Side-chain replacements in a minibinder against a GIY-YIG nuclease family protein

The target was a GIY-YIG nuclease family protein from Streptomyces.

Target sequence: MNERTAVYRLFDSEGRLLYVGISNDPGFRWKQHRGDKQWWQHVADKTVTWYDTRMLALQAEALAIHTEAPMYNTVKPYLISDVPDALSVSREPSAFDRQLRAAAEHRARMLAEFEDRDSELRGLLVKGRAEGKGPSHMAKLTGFTREWVAKIAPDPKKAGYHAAVVRRMNKLSD

Starting binder sequence: MSEELREVLARFDETPPDDMSAADLRAAIPVFDRARVEAYLRGDRRRLRLYARLIRQTYRALRRR

The two are predicted to dock like this:
């Protein structure tokens, strides 16, 4: 089922995570909880995150329950693969542990940012070739070699190129 | 989604979570959650761990209020 589905989180006034659930109609689901859950009296705030499919929402719910330890979820849903115990709530880290984790987090953010910019650049190279820009021209603009540019963005008119590739690049609208 | 993640990460770099509003902290959780799901599904354990830690920091800051 490819139905858009929300993951919702319920918090108490102290910011504690009470419950994580999924629904395609969170407002209706919350009315059900209000009617049949005693802990509903503790809910002070709610958040909603929409996912494009029910499968994505189920995975998000499973990850949240496994790693965020909501107070009132009684069943831990199945995960496709194991989540390492190190992702669970752990005891207080040392000052050195905090420093090391912060450095690793910063490095990971830089790598993620690089990967996003790299993906955008590769997309622009492909778009440029589709619009008639040559690989030598684009290499001069980017500082990459002509050979690398030609590898990433092959000539749409030559390299075993077919209408299916062009359609994939342009995204199907219907 | 990557723009949302970039903005939230920048906010965490500029402002310690303990100094952020409860509303901003709660708003960060869905953004990190989406990034975590994507990392989990593609087997990217490094990013999975990163976003899980950021979520824990966010909850810790919420509880200190």
């Amino acid at each position: 089922m490819n139905e858009r589905t929300a993951v919702y989180r319920l918090f108490d006034s102290e910011g504690r995570l009470l419950y994580v659930g999924i629904s395609n109609d969170p407002g209706f689901r919350w009315k059900q909880h209000r009617g049949d859950k005693q802990w509903w009296q503790h809910v002070a705030d709610k958040t909603v995150t929409w996912y494009d499919t029910r499968m994505l929402a189920l995975q998000a719910e499973a990850l949240a329950i496994h790693t965020e330890a909501p107070m009132y979820n009684t069943v831990k849903p199945y995960l496709i693969s194991d989540v390492p115990d190190a992702l669970s709530v752990s005891r207080e880290p040392s000052a050195f542990d905090r420093q090391l984790r912060a450095a690793a987090e910063h490095r990971a953010r830089m790598l993620a940012e690089f990967e996003d910019r790299d993906s955008e650049l590769r997309g622009l190279l492909v778009k440029g070739r589709a619009e008639g820009k040559g690989p030598s021209h684009m290499a001069k603009l980017t500082g990459f070699t002509r050979e690398w540019v030609a590898k990433i963005a092959p000539d749409p008119k030559k390299a075993g190129y077919h209408a299916a590739v062009v359609r994939r690049m342009n995204k199907l609208s219907d | 989604m990557s723009e949302e993640l970039r903005e939230v990460l920048a906010r965490f770099d500029e402002t310690p979570p303990d100094d952020m509003s409860a509303a901003d902290l709660r708003a960060a959780i869905p953004v990190f959650d989406r990034a975590r799901v994507e990392a989990y599904l593609r087997g990217d354990r490094r990013r999975l761990r990163l976003y899980a830690r950021l979520i824990r920091q966010t909850y810790r800051a919420l509880r200190r209020r």

All structures and effects were derived by computation, and none was measured.

The first candidate changed binder aspartate 33 to isoleucine, which was predicted to hurt binding. Asp33, in helix 2, had formed a salt bridge with target Arg9 and a hydrogen bond with target Tyr51. Isoleucine can make neither, which may explain why no reliable complex emerged.

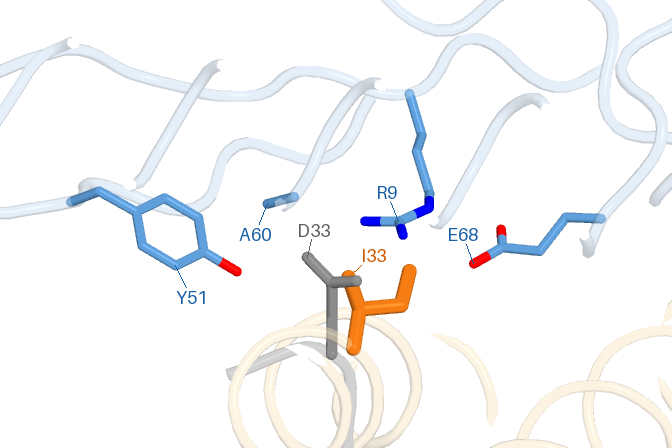
Aspartate 33 to isoleucine, with the old side chain gray, the new one orange, and target Arg9, Tyr51, Ala60 and Glu68 blue. The close-ups each come from a single predicted structure, whose polar contacts are dashed; the text follows the consensus of the predictions, so the two can differ.

Changing arginine 36 to methionine left a weaker predicted binder. This helix 2 arginine, although close to the like charge of target Arg9, had bonded to target Thr67 and Glu68. Methionine removed those polar links, and the binder's placement became uncertain.

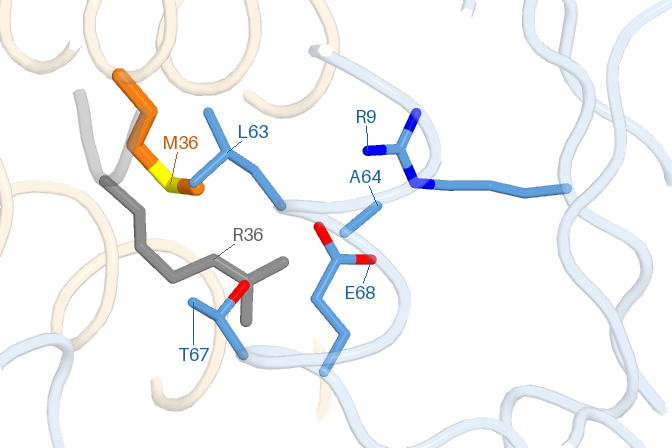
Arginine 36 to methionine, beside target Arg9, Leu63, Thr67 and Glu68.

With arginine 47 changed to aspartate in helix 3, the modelled interface was likely worse than that of the baseline, still the starting design. Arg47 had no consistent partner, so its contacts did not explain why the charge reversal left the docking unresolved.

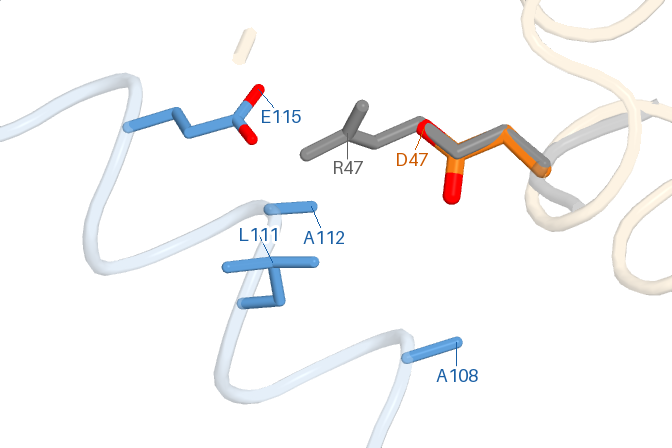
Arginine 47 to aspartate, near target Ala112 and Glu115.

Changing aspartate 13 to leucine in helix 1 decreased predicted binding. The complex could not be modelled reliably, and again no lasting contact of the original residue accounted for the loss.

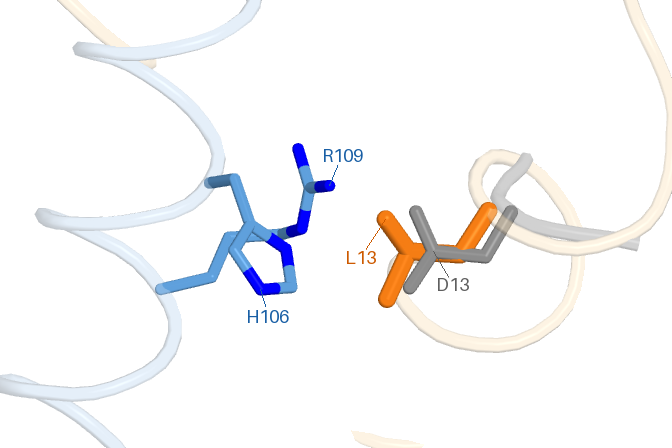
Aspartate 13 to leucine, near target His106 and Arg109.

For isoleucine 55 to lysine, the prediction was worse. Ile55, in helix 3, had rested against target Glu68. Lysine might have paired with that carboxylate, but no convincing bound arrangement appeared, suggesting that nonpolar packing mattered more here than complementary charge.

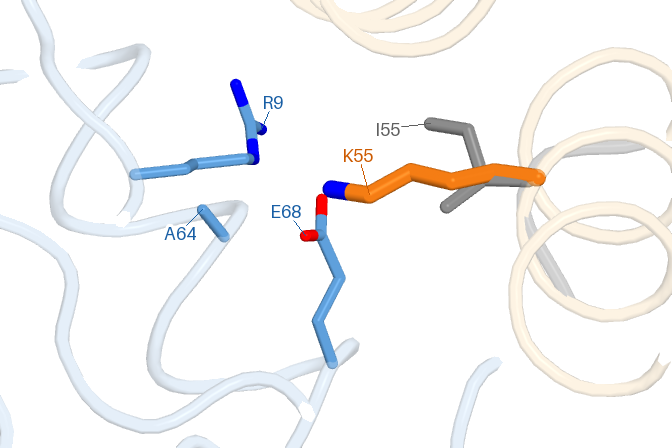
Isoleucine 55 to lysine, beside target Arg9, Ala64 and Glu68.

With aspartate 33 changed to histidine, the binder formed a stronger predicted interaction than the baseline. His33 traded the salt bridge to target Arg9 for a hydrogen bond and lay against Arg9 and Thr49, although the bond to target Tyr51 was lost. It probably helped by staying polar while removing a negative charge near target Glu68. Binder Leu41 gained contact with target Gln59, while binder Arg26 and Ile29 lost packing. This candidate became the baseline.

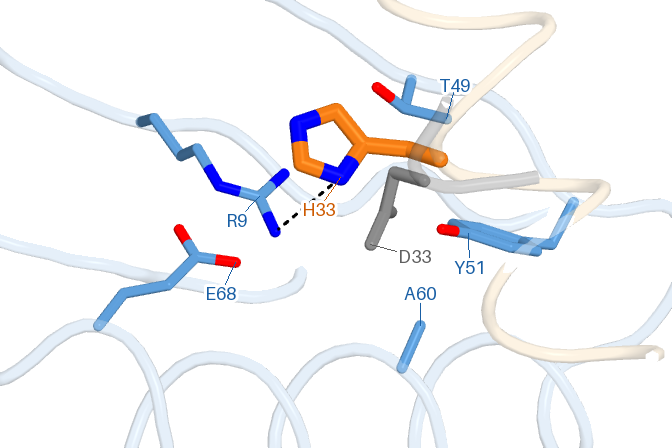
Aspartate 33 to histidine, among target Arg9, Thr49, Tyr51 and Glu68.

The next candidate combined arginine 34 to leucine, leucine 41 to threonine and leucine 48 to phenylalanine, and seemed in the model to hurt binding severely. In helix 2, Arg34 had engaged the target's Trp50 backbone and Tyr51, and Leu41 its Gln59. In helix 3, Leu48 had met target Pro84 and Leu87. No dependable complex remained, and the blame could not be apportioned.

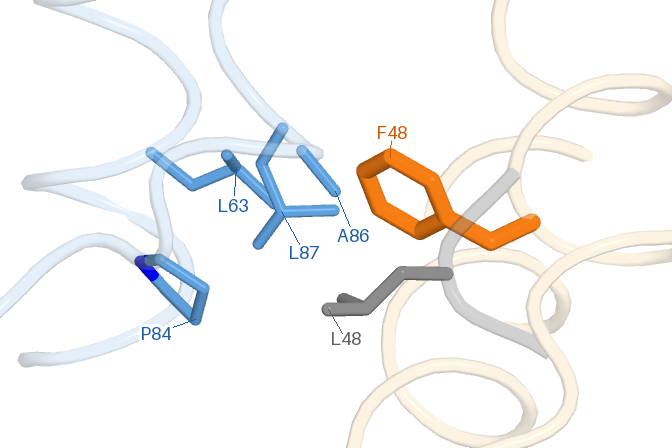
Leucine 48 to phenylalanine, near target Leu63, Pro84 and Leu87.

Together, leucine 41 to methionine, leucine 48 to lysine and isoleucine 55 to serine left a much weaker predicted binder, with no well-defined placement. Both leucines had touched the target, whereas Ile55 no longer did so consistently. Putting polar groups at two nonpolar sites in helix 3 was a plausible cause, but no replacement was isolated.

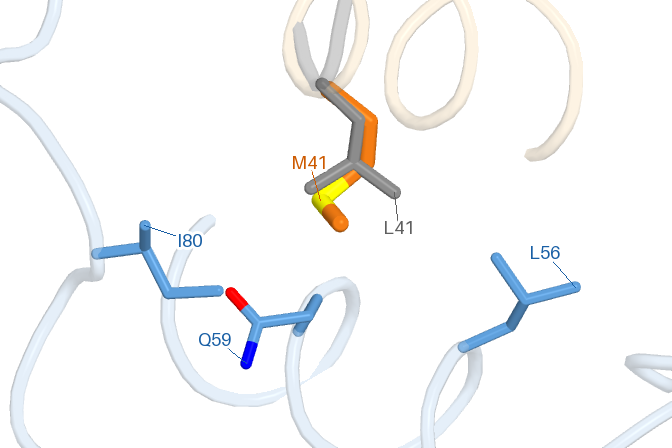
Leucine 41 to methionine, near target Leu56, Gln59 and Ile80.

With arginine 36 changed to methionine, isoleucine 55 to leucine and tyrosine 59 to histidine, the modelled interface was far better than the baseline's. Met36 lay against target Leu63 and Thr67, giving up arginine's polar bonds but also its charge near target Arg9. Leu55 reached target Glu68. In helix 3, where Tyr59 had by then touched only target Phe11, His59 also met Leu17 and hydrogen-bonded to Glu68. Binder Ile29 recovered its packing, and His33 bonded to target Tyr51, although a few helix 2 contacts lapsed.

Methionine 36 alone had been unfavorable in the starting design, so its effect may have depended on its neighbors, perhaps on His59 taking over as the partner of Glu68. No single replacement could be credited, and all three were carried forward.

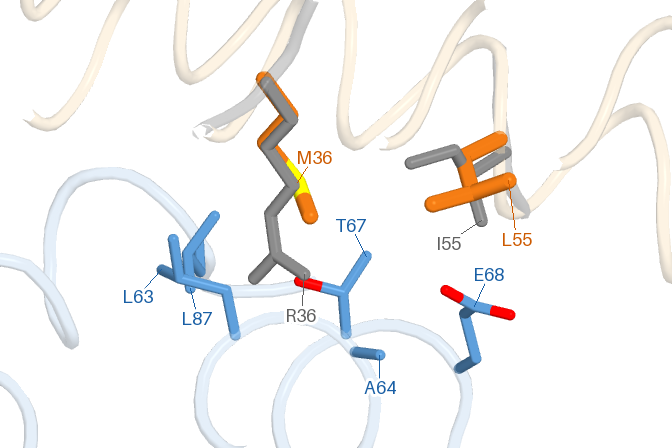
Arginine 36 to methionine and isoleucine 55 to leucine, beside target Leu63, Thr67 and Glu68.

Combining arginine 6 to alanine, aspartate 13 to lysine and histidine 33 to serine lowered predicted binding. In helix 1, Ala6 removed a like charge near target Arg117. Lys13 exchanged aspartate's bonds to target His106 and Arg109 for contacts with Val166, Met169 and Asn170, and the binder shifted. Ser33 kept the hydrogen bonds to target Arg9 and Tyr51 but lost histidine's packing against Arg9, Ala60 and Ala64 and its bond to the Ala60 backbone. The missing ring may have mattered, though its share was not separable.

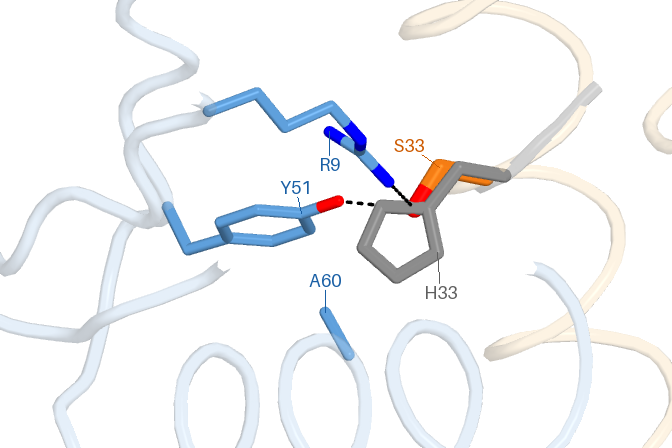
Histidine 33 to serine, among target Arg9, Tyr51 and Ala60.

For leucine 55 to alanine, the computed verdict was far worse. The short side chain no longer reached target Glu68, and hydrogen bonds from binder His33 to target Tyr51 and from binder Arg56 to the target's Thr67 backbone disappeared. New contacts with target Leu79 and Leu87 did not compensate. Leucine's bulk apparently supported the surrounding interface.

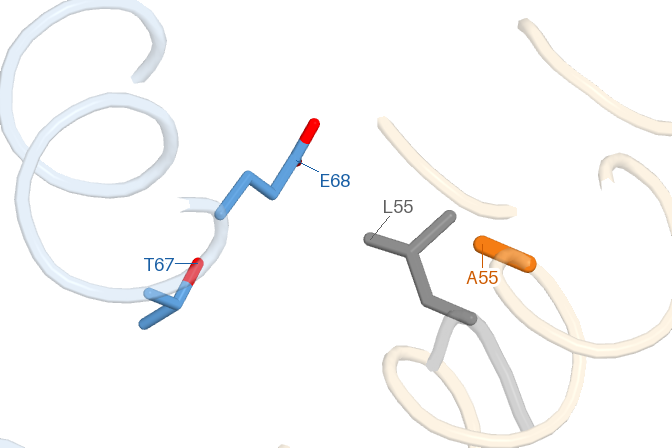
Leucine 55 to alanine, beside target Thr67 and Glu68.

Carrying the change of leucine 54 to tyrosine, the binder roughly matched the baseline in predicted strength. Leu54, in helix 3, had only grazed target Glu105 and Arg109, and tyrosine likewise brushed Glu105. The larger ring seemed to find little to engage and was not retained.

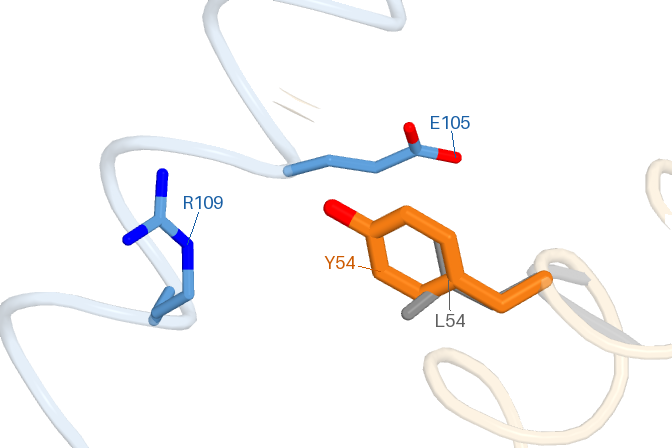
Leucine 54 to tyrosine, near target Glu105 and Arg109.

Changing methionine 1 to asparagine seemed not to matter for predicted binding. The binder's terminal residue lost a backbone hydrogen bond to target Asp116, which presumably contributed little. The baseline kept methionine.

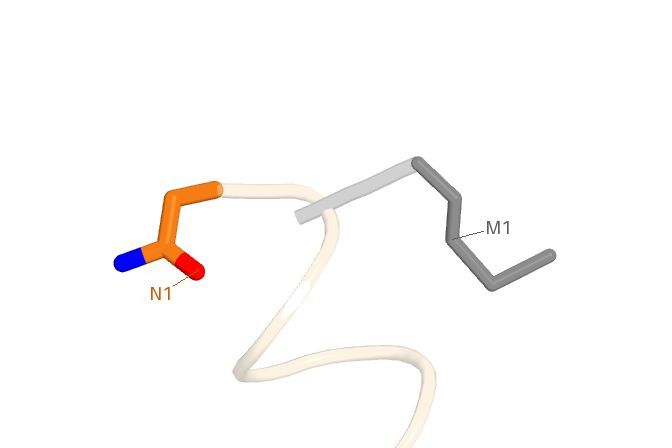
Methionine 1 to asparagine, with no target residue near enough to be drawn.

Arginine 6 to alanine, leucine 48 to phenylalanine and leucine 55 to tyrosine together left a far weaker predicted binder that could not be placed reliably. Arg6 had been near target Arg117, Leu48 had skimmed target Leu87, and Leu55 had pressed against target Glu68. The aromatic rings may have crowded the interface, but neither was tested alone.

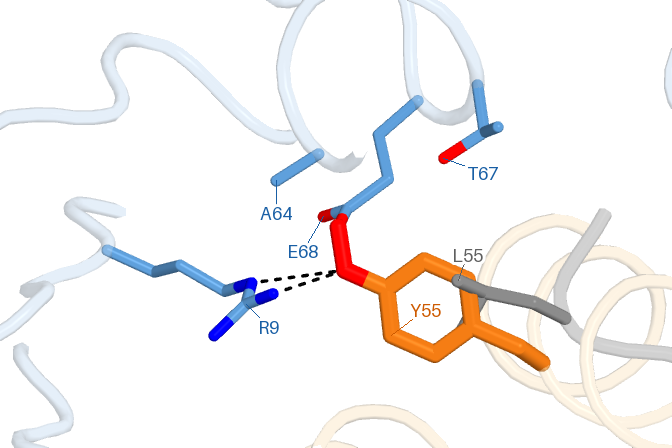
Leucine 55 to tyrosine, beside target Ala64, Thr67 and Glu68.

With arginine 63 changed to tyrosine, the modelled interface was much poorer than the baseline's. Arg63, near the end of helix 3, had lain against target Arg16, whereas tyrosine gave no credible complex. That contact alone hardly explained so large an effect.

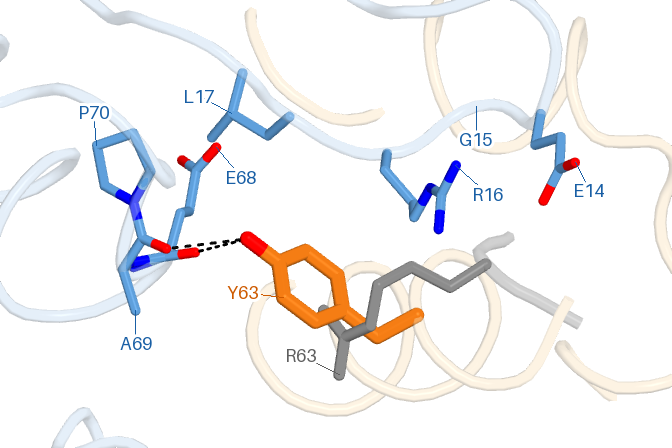
Arginine 63 to tyrosine, near target Glu14, Gly15, Arg16 and Leu17.

Changing arginine 47 to lysine brought essentially no change in predicted binding. In this baseline, Arg47 touched target Ala112, bonded to its backbone and formed a salt bridge with Glu115. Lysine kept the packing and paired with target Asp116 instead, suggesting that either positive side chain suited this acidic patch. Arginine stayed.

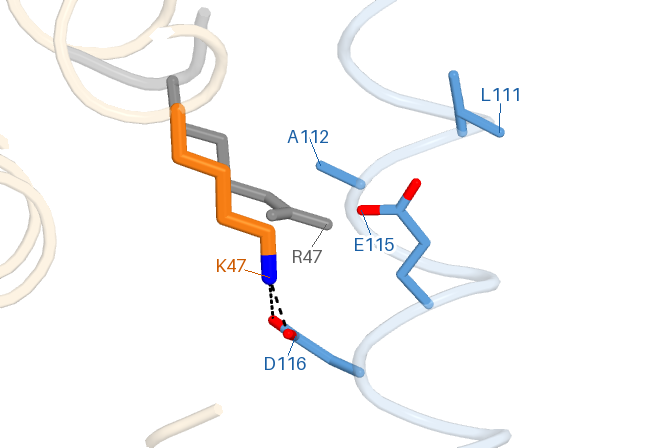
Arginine 47 to lysine, beside target Ala112, Glu115 and Asp116.

For proline 30 to valine, the prediction was better. Pro30 had made only glancing contact with target Thr49, while valine settled against both Thr47 and Thr49 on the target's strand. Its branched side chain probably fitted the threonines more closely, and removing proline may also have steadied helix 2. Despite some lost helix 3 contacts with target Glu105 and Leu87, the replacement was kept.

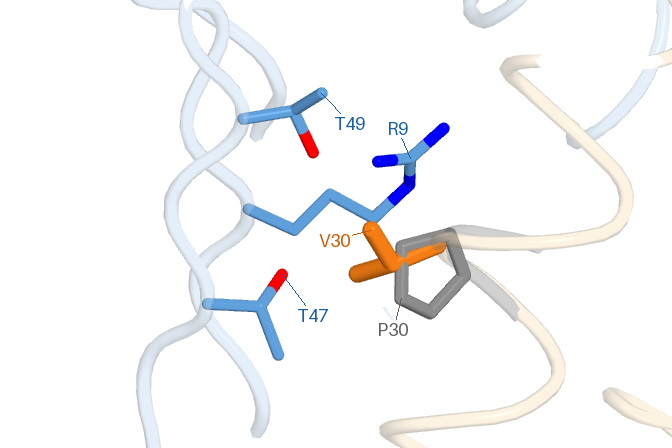
Proline 30 to valine, beside target Arg9, Thr47 and Thr49.

That candidate was the best overall, carrying Val30, His33, Met36, Leu55 and His59. Its interface was modelled with confidence, and it was predicted to bind far better than the starting design.

Final binder sequence: MSEELREVLARFDETPPDDMSAADLRAAIVVFHRAMVEAYLRGDRRRLRLYARLLRQTHRALRRR

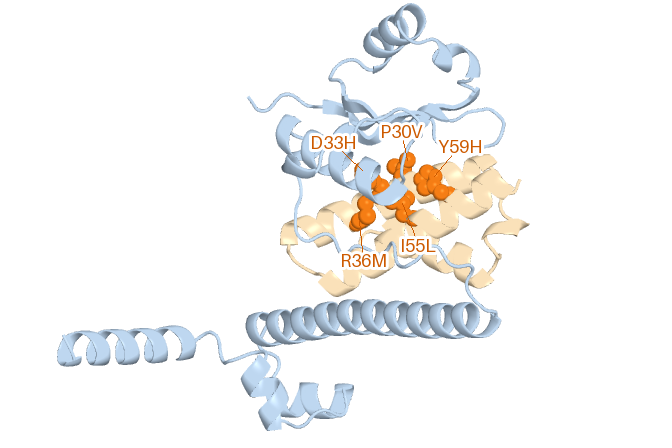
The final complex, with the target pale blue, the binder pale orange and the replaced side chains as orange spheres.

The predictions favored a binder whose helices 2 and 3 covered the surface around target Arg9 and Glu68 with mostly uncharged side chains. On the binder, this meant a compact nonpolar residue at 30, a histidine able both to pack and to hydrogen-bond at 33, and leucine-sized aliphatic bulk at 55. Methionine at 36 and a hydrogen-bonding histidine at 59 were favored together with that leucine. Positive charge at 47 and arginine at 63 were worth preserving, while positions 1 and 54 tolerated the replacements tried. The predictions argued against isoleucine at 33, alanine or lysine at 55, aspartate at 47, leucine at 13, tyrosine at 63, methionine 36 on its own, and every tested combination that replaced Leu48.